# Mutating an antibody Fv against a bacterial CDGSH iron-binding zinc finger protein

Target, a bacterial iron-binding zinc finger CDGSH type domain-containing protein: MAGQSPNPSATALTGPTTSTGKSSPARTRPLNAVTLTSATGVTIYDDRSRCAHSGNCTDNLASVFRMGTEPWIDARGAPVADVIRVVKTCPSGALSYTTEAGGEPEEGKRGPRVTVAVDAPYHTRGVQIVSGDGEPYDLRERQTLCRCGGSRNKPFCDGTHWYIGFKHQMGDANSKK

Starting Fv, with VH and VL each numbered sequentially: VH: EVQLVESGGGLVQPGGSLRLSCAASEFTLSTYWMSWVRQAPGKGLEWVSVINPGGRTDYADSVKGRFTISRDSSKNTLYLQMNSLRAEDTAVYYCARNEGRPLFAYWGQGTLVTVSS VL: DIQMTQPPSPLFASVGDRVTITCRASQSIRSYLAWYQQKPGKAPKLLIYKASRLLSGVPSRFSGSGSETEFTLTISSLQPDDFATYYCQQNYSYPLTFGQGTKVEIK

Here is the predicted structure of the unmutated complex.
């Protein structure tokens, strides 16, 4: 036990910042319209510009995510647990939520990860994205990064993978879905 | 309520140009995928073009190279620039907001474009 | 491109009839199919998405079924307001494509 190497110097720990709350004024995208929808016990946030067009919300909880109705989100349309469950399936974080207990909790087993899903962008969780000149983008728990090369909002997915028919490679372990 | 109002249709000669506009209200147009869909008189529907929030565009093969979709976020307005018009471009042109896995829940009233000599 | 085929128009029916309209895709689209209603001089109106899911405000006499390549729209008891043209549309992939439409006319 005593043989573990010490952590890198403080210089190595100053690269990523998760605690400062600093915005990135030189590289910030304009904030998209974020629509708040409240109900007893949950508030849903909707950033339409980040939608990757998975359809998970309208397909799996139509009583809350209502095709063809405005406002299209009715947080009272299902039990809070179902709302939270379906919002968490939004791969880009275009949908997110808060409760009276606070924002989306970090799950204890979910260290930073990048998931390579079939026919999809890279899905990130708990990862700060930093531009080449060192400026961080807005921190979000879930984000999608362009994999297909076609996004006009790089580094982020804008849904282009879907309509150009981007395909995962056949026959490897990443094609299980 | 969500409204889409097309304008700019009319009579134009073959080879001519026309720009259609679609004014959106009650939502921020630039945060949605927006499409043009057309319907020739007495015929079915044909998807024409799409623009997404990142500014990526795509077109049906029948109009590619002749039509350009665009928007002006400050005016909350979608455009379709139509060049080198042909008789087969005669149609009612609708703008529509894409929803979910893209479907069209909101449509304008349409604007008629007639291409004839 | 995915071709969508609907039966020949018109389909003649009377108020109270059960009306079934079919739609066939040239390849599997899983369940990514929508149905629209259009009346003369009006824009299409989305009725059903994901093959069977009704939009809010659509009367329950409308239903949809099918998957893969074969789909149906059913009106269980035709009402006067239901005389219109019905289009299917796949949203499986771009380009988004529609059937040619099936017009329901009074017998």

All structures and effects on binding described here came from computation, not from experiment.

## Step 1: VL S93D

VL S93, in CDR-L3, only grazed target W162. When introduced into the starting design, S93D was predicted to have essentially no effect on binding.

The aspartate formed a salt bridge with target K167. An exposed charge pair may gain little over the contacts both groups already make with water. The mutation was not kept.

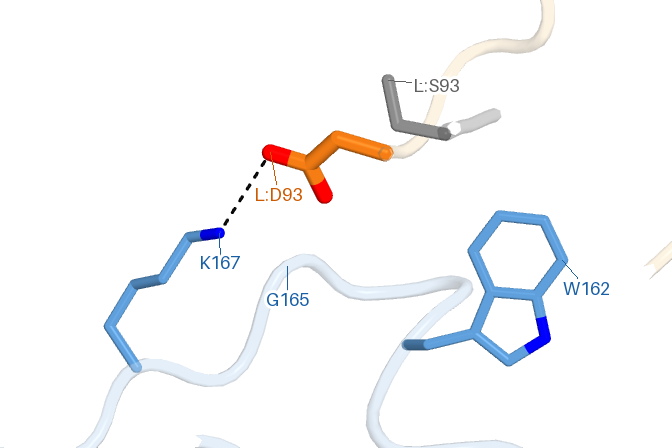
VL S93D beside target W162, G165 and K167, with the old side chain in gray, the new one in orange and target residues in blue. The close-ups each come from a single predicted structure, whose polar contacts are dashed; the text follows the consensus of the predictions, so the two can differ.

## Step 2: VH D58I

VH D58, in CDR-H2, lay against Y163 on a target helix. The D58I variant's predicted grip on the target was tighter than before.

Isoleucine packed on the same ring, and a hydrocarbon probably suited that surface better than a carboxylate, which is costly to strip of water. VH W33 gained packing on target T160 and a hydrogen bond to the D158 backbone, while VH N98 bonded to Y163. This became the best design so far.

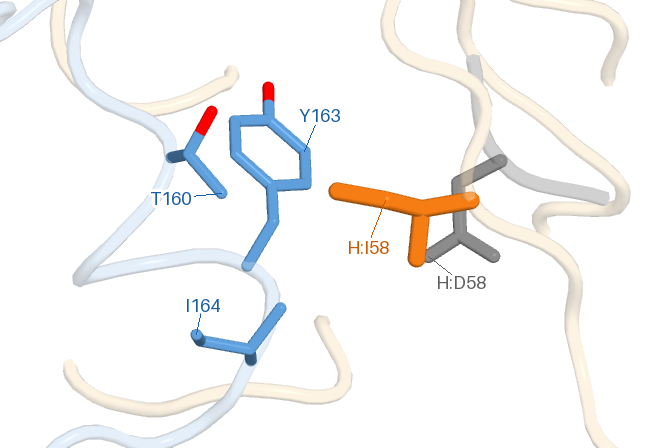
VH D58I with target T160, Y163 and I164.

## Step 3: VH S30Y/R97I/A105F

S30, in CDR-H1, had no stable contact. In CDR-H3, R97 formed a salt bridge with target E70, and A105 brushed target M67 and G68. The triple mutant was modelled as a much worse binder.

F105 packed on M67, but neither Y30 nor I97 engaged the target. The Fv shifted, and VH W33 lost target D158 and T160. The broken salt bridge or the added bulk could have been responsible, and all three mutations were dropped.

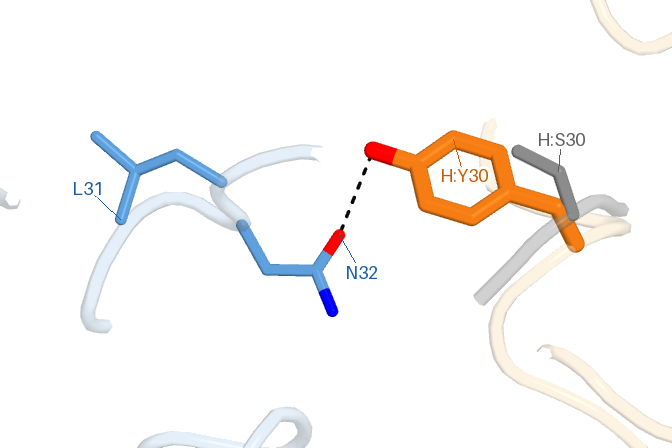
VH S30Y with target L31 and N32.

## Step 4: VH N52K/R101Y and VL Y32I

VH N52 hydrogen-bonded to target D158. VH R101 lightly touched target H53 and S54, as VL Y32 did target D59. Introduced together, the mutations were predicted to impair binding severely.

The variant could not be placed reliably on the target, so its contacts offered no explanation. Lysine may have been too long to replace the asparagine's hydrogen bond, despite its complementary charge, but this was not tested alone. The set was discarded.

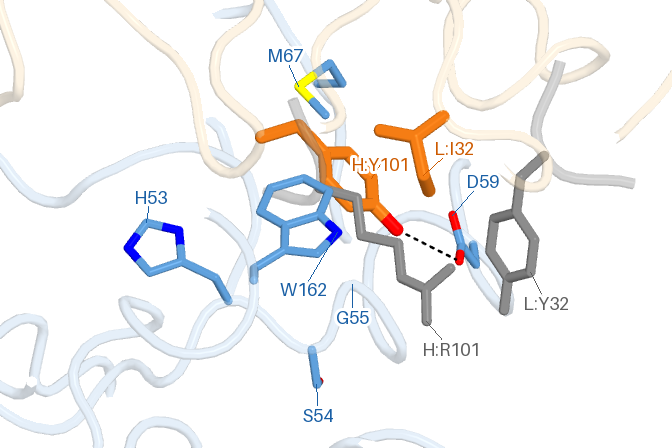
VH R101Y and VL Y32I with target H53, S54, G55, D59, M67 and W162.

## Step 5: VH R101S and VL L55V/Y92F

VH R101 skimmed target H53 and S54, VL L55 rested on target M67, and the VL Y92 backbone bonded to target W162. This variant's computed grip was looser than that of the best design so far.

V55 and F92 preserved their contacts, and S101 remained marginal. Elsewhere, VH W33 lost its D158 bond and T160 packing, and VH G55 lost a backbone bond to target R152. The mutated sites did not explain the decline, and none of the changes was retained.

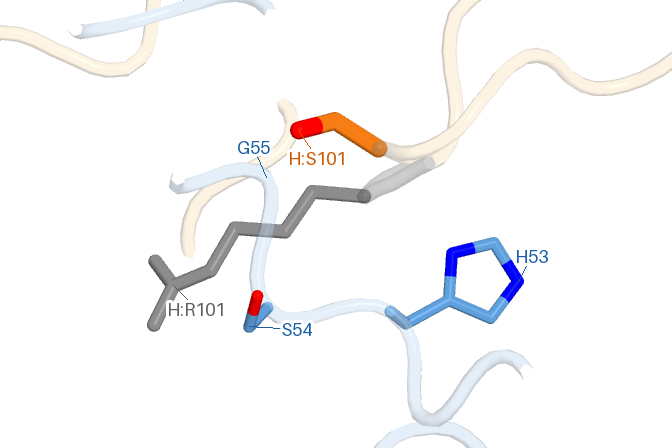
VH R101S with target H53, S54 and G55.

## Step 6: VH R56S/G100S and VL S93G

VH R56 lay across target G150, R152 and T160. The VH G100 backbone bonded to target H53, and VL S93 was just within reach of target W162 and K167. The combination came out as a far weaker predicted binder.

S56 reached only R152, S100 bonded to target T58 instead of H53, and G93 grazed W162. The Fv moved, and VL Y92 lost its bond to W162. Shortening R56 plausibly removed useful packing, though its share could not be isolated. The set was dropped.

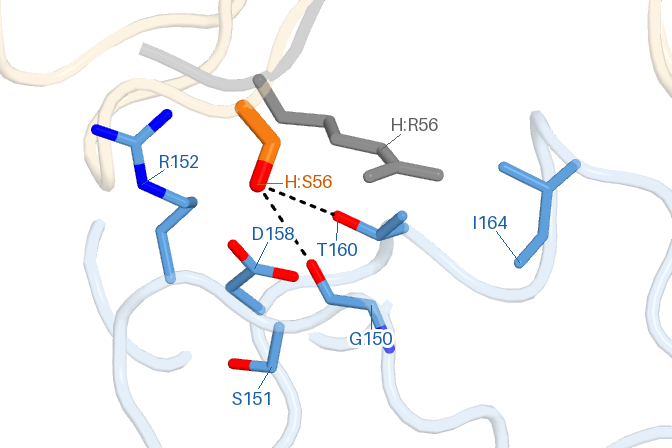
VH R56S with target G150, S151, R152, D158, T160 and I164.

## Step 7: VH W33L

W33, in CDR-H1, packed on target H53, D158, G159, T160 and Y163, and hydrogen-bonded to H53 and the D158 backbone. When introduced alone, W33L sharply impaired predicted binding.

Leucine touched only H53 and Y163. The Fv shifted, and VH V50 and N98 both lost Y163. With its neighbours unchanged, the smaller side chain probably could not make up for the indole's broad face and hydrogen bonding. Tryptophan stayed.

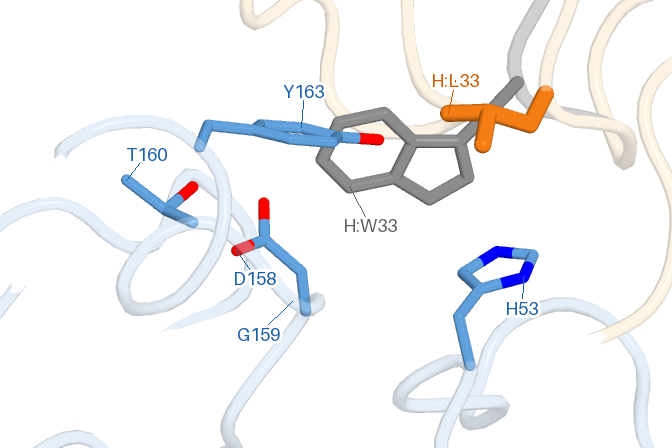
VH W33L with target H53, D158, G159, T160 and Y163.

## Step 8: VH P102S

P102, in CDR-H3, sat against target W162 and Y163. The P102S variant's modelled grip was about the same as before.

Serine kept W162, and VH R101 joined it there. However, the Fv shifted, VH N98 lost its bond to Y163, and VH E99 came near the like-charged target E70. Gains and losses may have cancelled, and the mutation was not adopted.

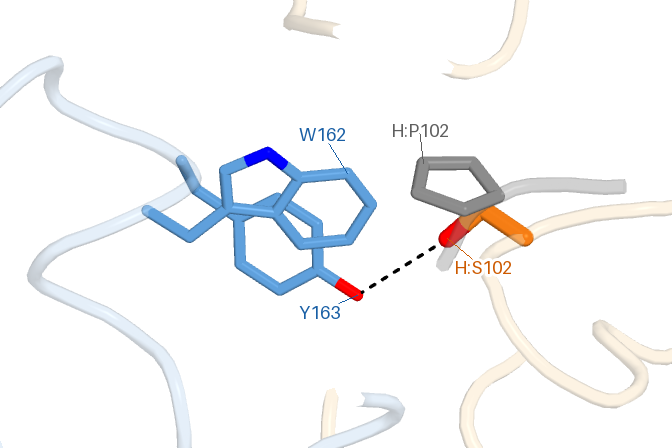
VH P102S with target W162 and Y163.

## Step 9: VH I58N

I58 packed on target Y163. Asparagine at this position gave what was computed to be a worse binder.

N58 still touched Y163 and added a hydrogen bond to its backbone, but VH W33 lost its bonds to target H53 and D158. As with the original aspartate, a polar side chain seemed less suited to this site, even with an extra bond. Isoleucine was retained.

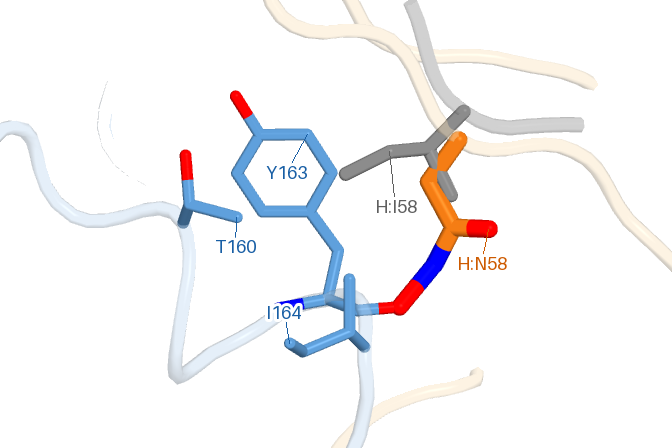
VH I58N with target T160, Y163 and I164.

## Step 10: VH I58T and VL K50S/Y92L

VH I58 contacted target Y163, VL K50 formed a salt bridge with target D59, and the VL Y92 backbone bonded to target W162. Together, these mutations were expected to impair binding.

T58 stayed on Y163, S50 replaced the salt bridge with a hydrogen bond, and L92 scarcely reached W162. The result fitted a preference for a nonpolar residue at VH 58, but either VL mutation could also have contributed. None was carried forward.

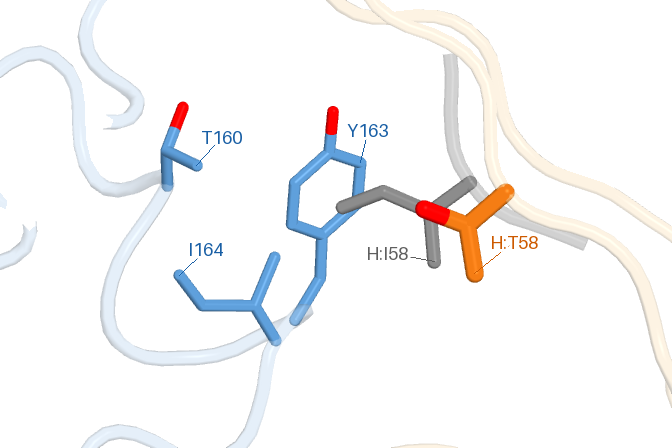
VH I58T with target T160, Y163 and I164.

## Step 11: VH G54Y/G100S and VL R53N

VH G54, in CDR-H2, made only glancing contact with target R152. The VH G100 backbone bonded to target H53, and VL R53 to the backbone of target D59. This variant's predicted grip was tighter than before.

The Fv shifted, and Y54 packed on target S49, R152, N153 and D158, hydrogen-bonding to N153 and the S49 backbone. S100 bonded to target T58, while VL N53 was left with little contact. A ring covering surface that glycine could not reach was a plausible source of the gain, although it was never tested separately. All three mutations entered the best design so far.

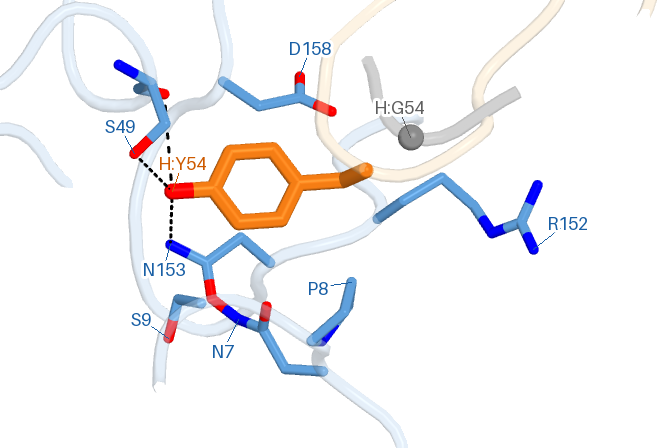
VH G54Y with target N7, P8, S9, S49, R152, N153 and D158.

## Step 12: VH N98D

N98, in CDR-H3, hydrogen-bonded to target Y163. The N98D variant was modelled as a better binder.

Aspartate bonded to both Y163 and target H53. A carboxylate is a strong acceptor, which probably suited the tyrosine hydroxyl and histidine ring. The gain came despite the loss of the VH S100 bond to target T58 and the VL K50 salt bridge to target D59. N98D was carried forward.

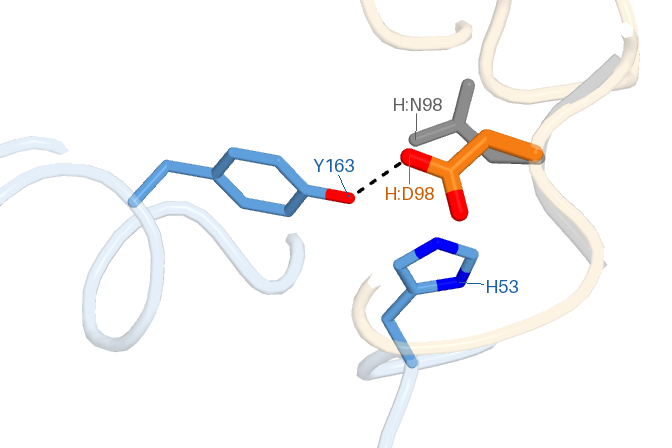
VH N98D with target H53 and Y163.

## Step 13: VH W33L

In the updated design, W33 packed on target H53, D158, G159 and Y163 without hydrogen-bonding to them. Introduced here, W33L was predicted to impair binding greatly.

Leucine kept only H53 and Y163, the Fv shifted, and VH D98 lost its bonds to both. This suggested that, in these surroundings, the indole's bulk helped position the neighbouring contacts. The mutation was set aside.

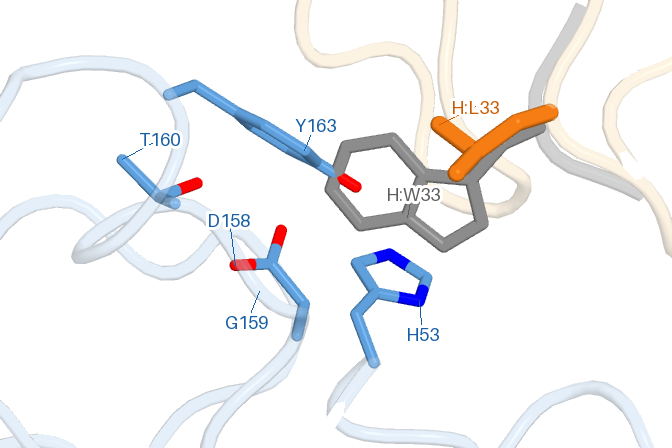
VH W33L with target H53, D158, G159, T160 and Y163.

## Step 14: VH W33L/P102S and VL Y94V

VH W33 covered target H53, D158, G159 and Y163. VH P102 and VL Y94 both packed on target W162 and Y163, with Y94 also reaching G165. The triple mutant's computed grip was tighter than that of the best design so far.

L33 again touched just H53 and Y163, while S102 kept W162 and V94 kept both aromatic residues. The backbones of VH R101 and S102 now bonded to Y163. VH S100 bonded to H53 as D98 let go of it, and the VH T31 backbone bonded to target R48.

W33L alone had been very damaging in the predictions and P102S about neutral, so the effects appeared interdependent. Smaller side chains and a more flexible CDR-H3 may have let the loop settle around Y163. Y94V was never tested alone, and all three were kept.

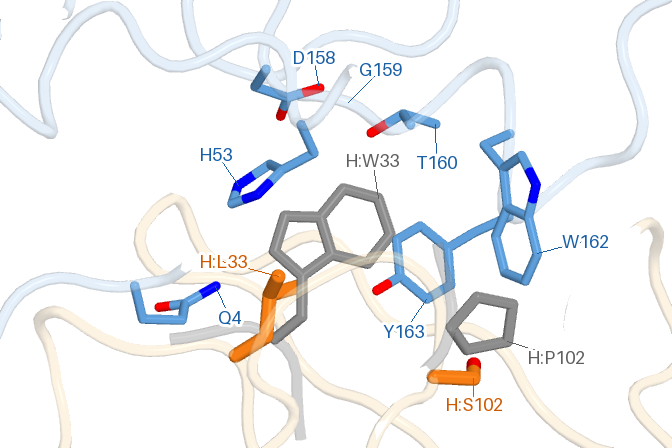
VH W33L/P102S with target Q4, H53, D158, G159, T160, W162 and Y163.

## The final design and what the target favors

Step 14 gave the best design overall, with a confidently modelled interface and far better predicted binding than the start. It carried VH W33L/G54Y/D58I/N98D/G100S/P102S and VL R53N/Y94V.

Final sequence: VH: EVQLVESGGGLVQPGGSLRLSCAASEFTLSTYLMSWVRQAPGKGLEWVSVINPYGRTIYADSVKGRFTISRDSSKNTLYLQMNSLRAEDTAVYYCARDESRSLFAYWGQGTLVTVSS VL: DIQMTQPPSPLFASVGDRVTITCRASQSIRSYLAWYQQKPGKAPKLLIYKASNLLSGVPSRFSGSGSETEFTLTISSLQPDDFATYYCQQNYSVPLTFGQGTKVEIK

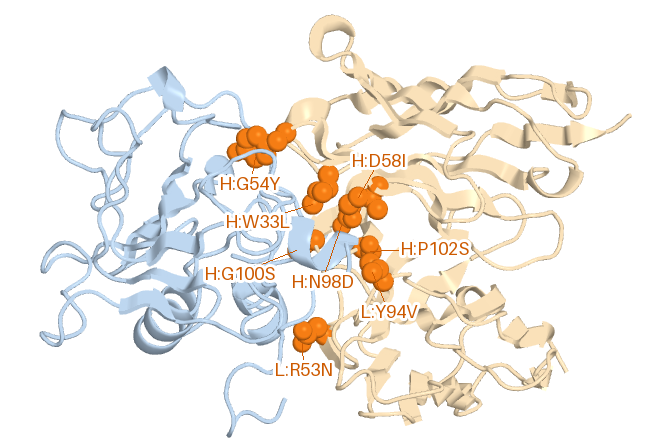
The final complex, with the target in pale blue, the binder in pale orange and side chains that differ from the start as orange spheres.

The predictions favored an interface centred on target W162, Y163 and H53. Around Y163, they preferred nonpolar packing, notably isoleucine at VH 58, together with an aspartate acceptor at VH 98. VH 33 needed tryptophan unless leucine came with VH S102 and VL V94. Tyrosine at VH 54, arriving with two other mutations, extended the interface over target R152, N153 and D158.

The favored designs also retained VH N52 for target D158, the long VH R56 over R152 and T160, VH R97 opposite E70, VL K50 near D59 and VL L55 on M67. These were changed only in groups, so their individual importance remained uncertain.

The predictions argued against polar residues at VH 58, against shrinking VH 33 on its own, and against expecting much from an added salt bridge to target K167.